Reshaping an antibody against D-alanine--poly(phosphoribitol) ligase subunit 2

The starting design is an antibody Fv that sits on a largely helical face of its target, D-alanine--poly(phosphoribitol) ligase subunit 2. All structures and changes in binding here are computed, not measured.

Target: MENEILALFEKVLSRKVGFHDELIESDILDSILAVDMVLEVQDVYGCMIPPTDVATVLKTPADLARYIEGNR

Starting design: VH: QVQLVQSGAEVKKPGASVKVSCKASGYTFTSRYIHWVRQAPGQGLEWMGYINPNSGYKNYHQNFKDRVTMTRDTSISTAYMELSRLRSDDTAVYYCARGHPVEGLVRGMDPWGQGTTVTVSS VL: DIVMSQSPSSLSASVGDRVTITCKSSQSIYLYLRDENLLAWYQQKPGKSPKLLIYWASNRLSGVPDRFSGSGSGTDFTLTISSLQPEDFATYYCQQDLRLWTFGQGTKLEIK

The predicted pose of the binder on its target:
């Protein structure tokens, strides 16, 4: 799961990130990139992140991995 | 009062590069995305990419990503688009356009710059 | 890329006519995060830059005359001019805001 999630972030961000890197308050994940990530998660995993949870679920790649594991 | 003012027309030979500037005024430059869109003579609009002026993050359309560079200078509220290895079919009007707030809602592109005509001819 | 297809490619109409331009996307441009269809309409007059008319399929930008209206959802969208004026001679473009900002090929409106 970790390598798949990191590859997904690398695809959207055009850069590598660490599994525990904070992405929201660091401004790495702006509004366009956050939407791009939500859409990729939906396309690849069939998971629909609730609007109110986006900032929490996409805070780190590890948070996204936990969300996907819990919603398969 | 919000304005995007672009650099003047350019005539280039095939193989050269062009760098178009887009100076913003009337709003906080770093608060909104800048898009670049071109229009070949008699043709429609073609999206080239965007830059987040706050972070410097950029994303390019696949057709341009190996030839285009988008940058900005926040000290003078100016975005730049440079296109290299020019061909005759790069002849077009190049527009910058203000996108939505970087922490906000998608709302189309408004306003647009006046356009910069780039002519590529041998 | 999400392909945006406009119909018709051109049309001629008289002042006062009701004009309808359609735009179809190759896939849904609905964003569930916002409950909005991310479609914009632009007007471009010869020699001028495009002007935003409508965003989110149906929201008219401030200062745009109320004879312009947009509708539709999912993949099928319409721009309507309820009573055509001489100044409405232009090319109209739809554009999706969901992924990679693709434009329709344009609809040229000529006034008889």
């Amino acid at each position: 799961m970790e390598n798949e999630i990191l590859a997904l972030f690398e695809k959207v961000l055009s850069r590598k990130v660490g599994f525990h890197d904070e992405l929201i308050e660091s401004d790495i994940l702006d509004s366009i990139l956050a939407v791009d990530m939500v859409l990729e998660v939906q396309d690849v995993y069939g998971c629909m992140i609730p609007p109110t949870d986006v900032a929490t679920v996409l805070k780190t790649p590890a948070d996204l991995a936990r969300y996907i594991e819990g919603n398969r | 009062q919000v304005q995007l003012v672009q650099s003047g027309a350019e005539v280039k030979k095939p193989g050269a590069s062009v760098k178009v500037s887009c100076k913003a005024s009337g709003y906080t430059f770093t608060s909104r995305y800048i898009h670049w869109v071109r229009q070949a003579p008699g043709q429609g609009l073609e999206w080239m990419g965007y830059i987040n002026p706050n972070s410097g993050y950029k994303n390019y359309h696949q057709n341009f990503k190996d030839r285009v560079t988008m940058t900005r200078d926040t000290s003078i509220s100016t975005a730049y688009m440079e296109l290299s290895r020019l061909r005759s079919d790069d002849t077009a009007v190049y527009y910058c356009a203000r996108g939505h707030p970087v922490e906000g809602l998608v709302r189309g592109m408004d306003p647009w710059g006046q356009g910069t005509t780039v002519t590529v001819s041998s | 890329d999400i392909v945006m297809s406009q119909s018709p490619s051109s049309l001629s109409a008289s002042v006062g006519d009701r004009v309808t331009i359609t735009c179809k996307s190759s896939q849904s441009i609905y964003l569930y995060l916002r409950d909005e269809n991310l479609l914009a309409w632009y007007q471009q007059k010869p020699g001028k830059s495009p002007k935003l008319l409508i965003y989110w399929a149906s929201n008219r930008l401030s200062g745009v005359p109320d004879r312009f209206s947009g509708s539709g959802s999912g993949t099928d969208f319409t721009l309507t001019i309820s009573s055509l004026q001489p100044e409405d001679f232009a090319t109209y473009y739809c554009q999706q805001d969901l992924r990679l900002w693709t434009f329709g090929q344009g609809t040229k409106l000529e006034i008889k």

Numbering is sequential along each chain, and antibody residues are marked heavy or light. Heavy Tyr33, Asn52 and Val102 hydrogen-bond to the target's Asp30–Ile32 stretch, while heavy Tyr50 and light Trp101 rest against target Ile32. Light Tyr32, Leu33 and Leu98 cover a hydrophobic patch around target Val38 and Leu39, and light Arg99 forms a salt bridge with target Asp43. Each variant is made from, and compared with, the best design so far, the incumbent.

Is the light p.Leu33Trp variant a stronger or weaker binder than the incumbent? Weaker, by prediction. Leucine touches target Val38 and Pro51; tryptophan adds Val35, Val54 and a hydrogen bond to the Ile49 backbone. These added contacts do not explain the loss, and leucine stays.

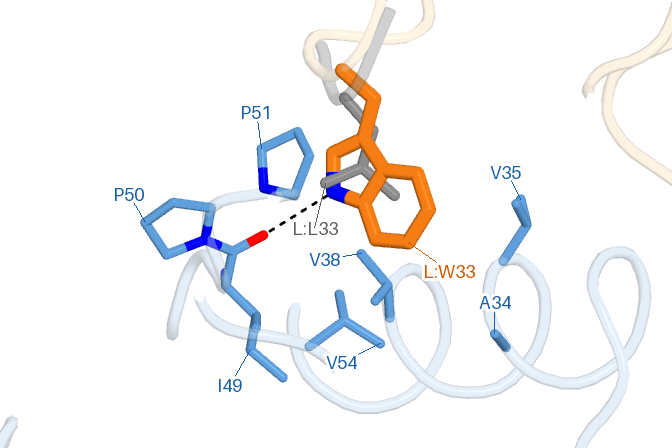
Light p.Leu33Trp near target Val35, Val38, Pro51 and Val54, with the old side chain gray, the new one orange and target residues blue. Here and below, any dashes link polar atoms that lie close in one sampled model; the discussion ignores those that don't recur across predictions.

Do heavy p.Tyr57Arg and p.Glu103Asp with light p.Leu33Ile and p.Arg34Tyr improve or worsen binding? They are predicted to improve it. Heavy Arg57 lies against target Leu33, where tyrosine only grazed Leu13, and the shorter heavy Asp103 avoids glutamate's close approach to the like-charged target Asp27. Light Ile33 keeps leucine's contacts, and light Tyr34 brushes target Ser31 and Val35. Reduced repulsion may help, but no replacement is isolated. All four carry forward.

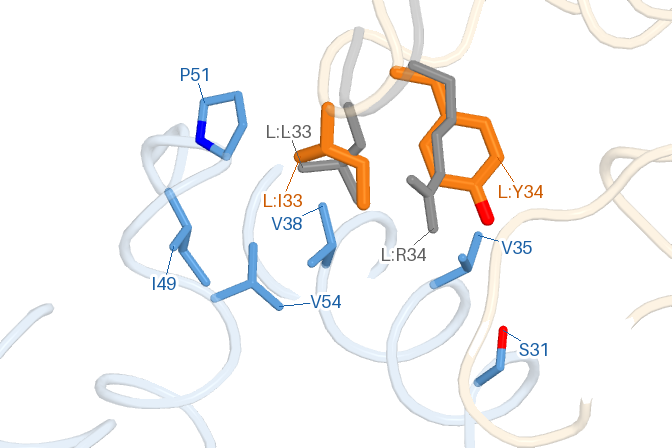
Light p.Leu33Ile and p.Arg34Tyr with target Ser31, Val35, Val38 and Pro51.

Are heavy p.Asn52Ser, p.Arg57Asn and p.Asp103Gly with light p.Tyr34Lys a gain or a loss for binding? A large predicted loss. Heavy position 52 loses its hydrogen bond to target Asp30, and heavy 57 trades packing against target Leu33 for a bond to the Asp27 backbone. Heavy Tyr33 also releases the backbone of target Ser31 and Ile32. Any of these may contribute, and the incumbent stands.

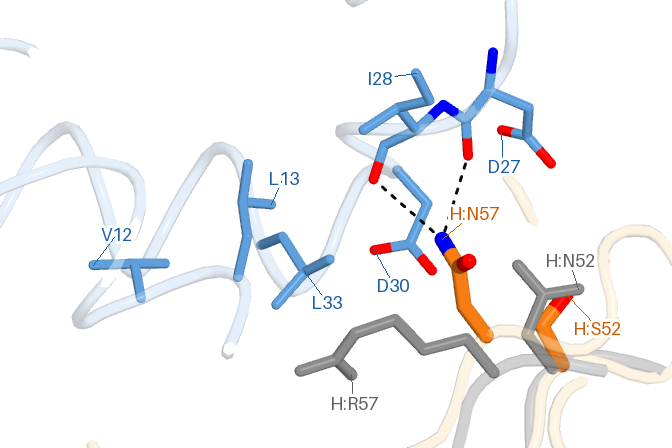
Heavy p.Arg57Asn and p.Asn52Ser with target Asp27, Asp30 and Leu33.

Is the light p.Arg99Asn variant worse at binding than the incumbent? Yes, it is modelled as worse. Arginine lies along target Leu39 and pairs with Asp43, whereas the short, neutral asparagine merely skims Asp36. Reach and charge may both matter, and arginine stays.

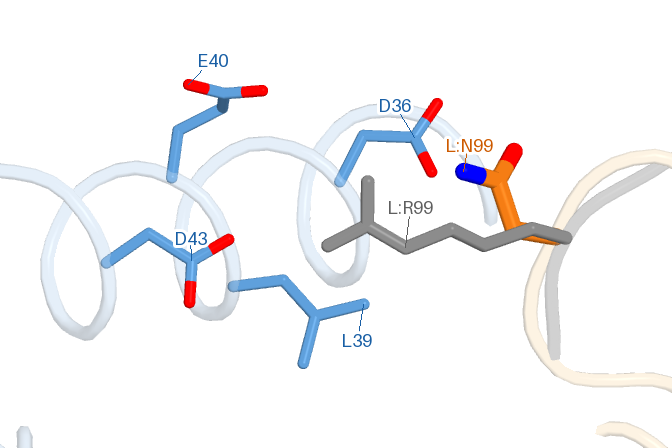
Light p.Arg99Asn with target Asp36, Leu39 and Asp43.

What is the effect of heavy p.His100Ser? Favourable: predicted binding improves. Histidine hydrogen-bonds to target Ser31 and touches Ile32, while serine hardly reaches Ser31. However, the heavy Val102 backbone regains a bond to target Ser31, heavy Val106 meets target Ile32, and heavy Arg57 pairs with target Asp30. The smaller residue may let its loop settle closer. It is kept.

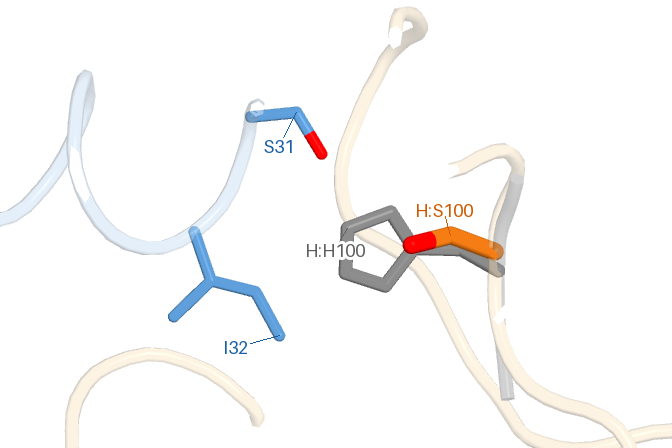
Heavy p.His100Ser with target Ser31 and Ile32.

Would heavy p.Val102Thr count as affinity-maturing? No, predicted affinity stays about flat. Both residues bond to target Ser31 through their backbone, which may explain why a similarly shaped side chain matters little. Heavy Asn52 gains a bond to target Asp27 without evident benefit. Valine remains.

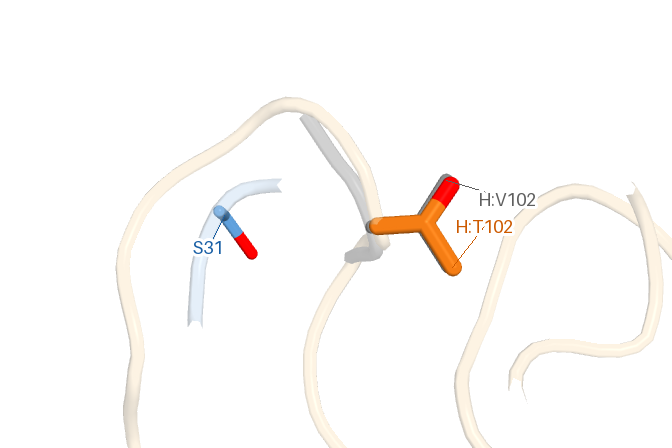
Heavy p.Val102Thr with target Ser31.

Does heavy p.Gly104Gln make a stronger or weaker binder? A weaker one, as computed. Glycine scarcely meets target Ser31, while glutamine bonds to it through its backbone, so the contacts leave the loss unexplained. The loop may need the flexibility of glycine, which stays.

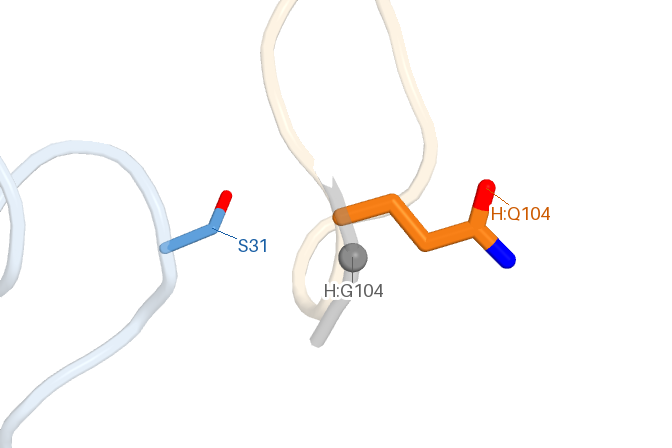
Heavy p.Gly104Gln with target Ser31.

Does light p.Tyr32Phe improve or worsen binding? It is expected to worsen it. The ring still lies against target Val38, Gln42 and Met48, but the hydrogen bond to the Ile49 backbone disappears. Since only a hydroxyl is removed, that bond probably matters. Tyrosine is retained.

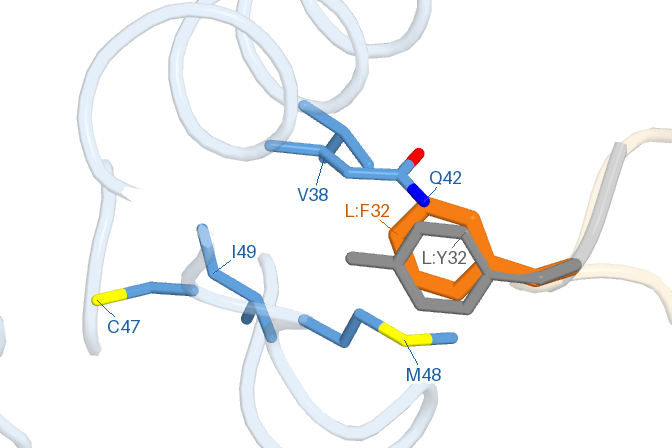
Light p.Tyr32Phe with target Val38, Gln42, Met48 and Ile49.

Is light p.Arg99Tyr a gain or a loss for binding? A large loss, by prediction. In this incumbent's model, arginine's steady contact is with target Leu39; tyrosine gives that up and only grazes Asp36. A rigid ring seems a poor substitute for the long, flexible side chain, and it is dropped.

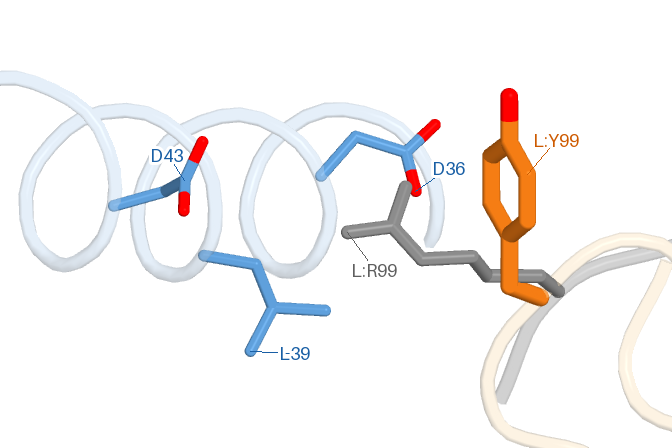
Light p.Arg99Tyr with target Asp36, Leu39 and Asp43.

Is the light p.Leu31Tyr variant worse at binding than the incumbent? No, it is modelled as better. Leucine touches target Val35, whereas tyrosine spans Val35, Val38 and Leu39, and light Ile33 now reaches target Val54. Broader hydrophobic coverage apparently outweighs the lost salt bridge between heavy Arg57 and target Asp30. This becomes the incumbent.

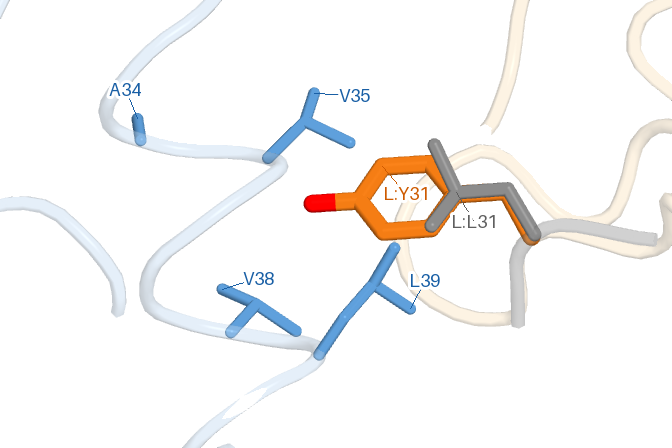
Light p.Leu31Tyr with target Val35, Val38 and Leu39.

What is the effect of heavy p.Tyr33Phe and p.Asn54Arg with light p.Tyr31Arg and p.Tyr32Ala? Very unfavourable: predicted binding suffers greatly. The variant cannot be placed reliably, so its contacts are unknown. It removes a heavy-chain hydroxyl near target Asp30 and both light-chain rings over target Val38, though the blame cannot be apportioned. The incumbent holds.

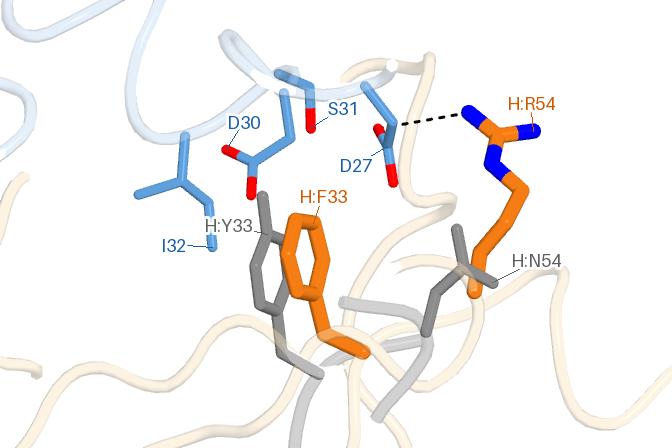
Heavy p.Tyr33Phe and p.Asn54Arg with target Asp27, Asp30, Ser31 and Ile32.

Would heavy p.Val102Ile with light p.Tyr31Leu, p.Glu36Lys and p.Leu98Tyr count as affinity-maturing? No, predicted affinity erodes sharply. Light Leu31 loses tyrosine's contact with target Val38. Heavy Ile102 and light Tyr98 keep their predecessors' contacts, and light 36 has no steady partner either way. Heavy Asp103 and Val106 also let go of target Ser31. The damage may be shared, and nothing carries forward.

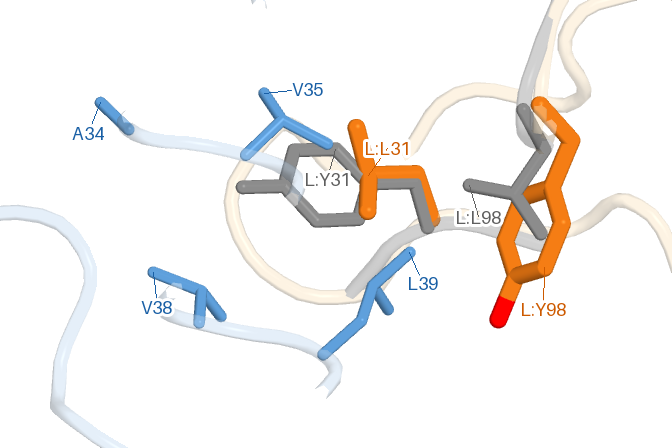
Light p.Tyr31Leu and p.Leu98Tyr with target Val35, Val38 and Leu39.

Do heavy p.Arg57Trp and p.Asp103Asn with light p.Tyr31Leu and p.Tyr32Trp make a stronger or weaker binder? A far weaker one, as computed. Heavy Trp57 adds packing against target Leu13, and light Trp32 against target Leu39. But light Leu31 retreats to target Val35 alone, and heavy Pro101 loses its backbone bond to target Ser31. No single cause is established, and the variant is set aside.

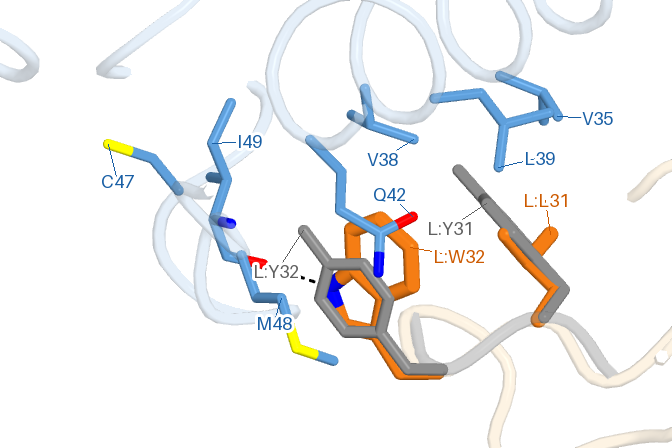
Light p.Tyr32Trp and p.Tyr31Leu with target Val35, Val38, Leu39 and Met48.

Does light p.Arg99Val improve or worsen binding? It is predicted to worsen it greatly. No trustworthy placement emerges, but valine presumably lacks the length to lie along target Leu39, and it has no charge to pair with Asp43. Arginine stays.

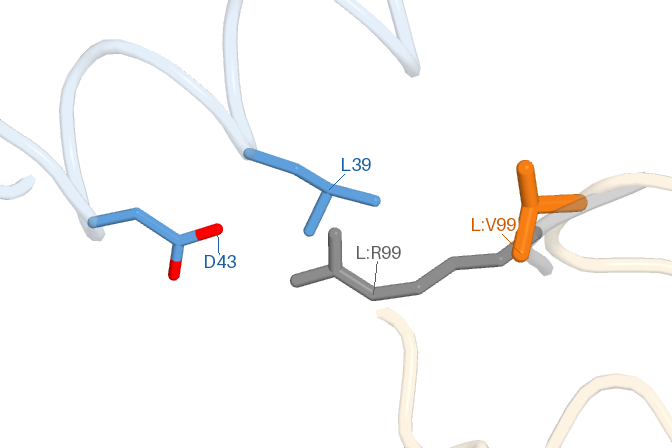
Light p.Arg99Val, laid onto the earlier design's pose, with target Leu39 and Asp43.

Are heavy p.Asn52Asp and p.Val106Ala with light p.Tyr32Asn and p.Tyr34Ser a gain or a loss for binding? A large predicted loss. The modelled complex is too uncertain to read. Heavy Asp52 might repel target Asp30, while the smaller residues could surrender packing around target Ile32, Val38 and Met48. None is adopted.

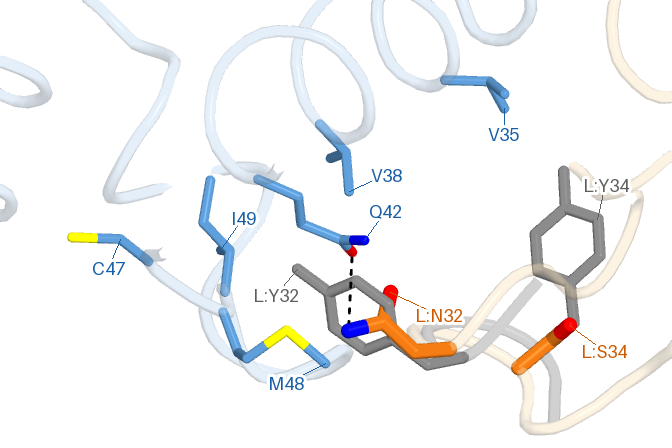
Light p.Tyr32Asn and p.Tyr34Ser with target Val35, Val38, Gln42 and Met48.

The best design overall carries heavy p.Tyr57Arg, p.His100Ser and p.Glu103Asp with light p.Leu31Tyr, p.Leu33Ile and p.Arg34Tyr. It is predicted to bind far better than the start, with a confidently modelled interface.

Final design: VH: QVQLVQSGAEVKKPGASVKVSCKASGYTFTSRYIHWVRQAPGQGLEWMGYINPNSGRKNYHQNFKDRVTMTRDTSISTAYMELSRLRSDDTAVYYCARGSPVDGLVRGMDPWGQGTTVTVSS VL: DIVMSQSPSSLSASVGDRVTITCKSSQSIYYYIYDENLLAWYQQKPGKSPKLLIYWASNRLSGVPDRFSGSGSGTDFTLTISSLQPEDFATYYCQQDLRLWTFGQGTKLEIK

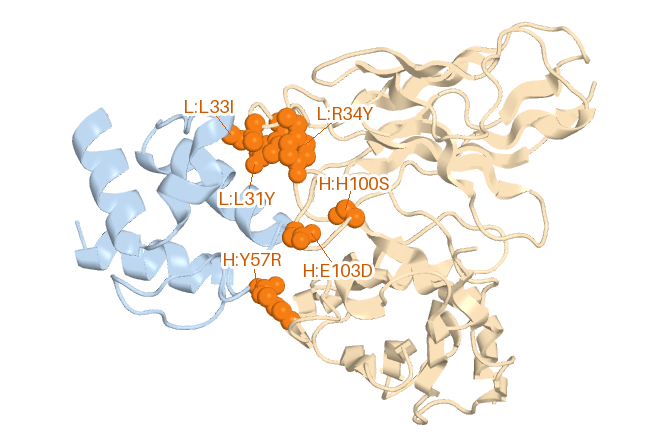
The whole final complex, with the target pale blue, the binder pale orange and side chains that differ from the start as orange spheres.

What does this target want from a binder? Around target Asp30–Ile32, the predictions favour hydrogen bonds from heavy Tyr33, Asn52 and the backbone of heavy 101–104, with small residues at heavy 100 and 104. Heavy Tyr50, heavy Val106 and light Trp101 supply hydrophobic packing against target Ile32. Over target Val35, Val38 and Leu39, they favour tyrosine's broad ring at light 31, beside a ring with a hydroxyl at light 32 and a moderate aliphatic side chain at light 33. At light 99 they favour long, positive arginine, reaching target Leu39 and Asp43.

The predictions argue against asparagine, tyrosine or valine at light 99, phenylalanine at light 32, tryptophan at light 33 and glutamine at heavy 104. As those last two show, extra contacts alone do not ensure better predicted binding.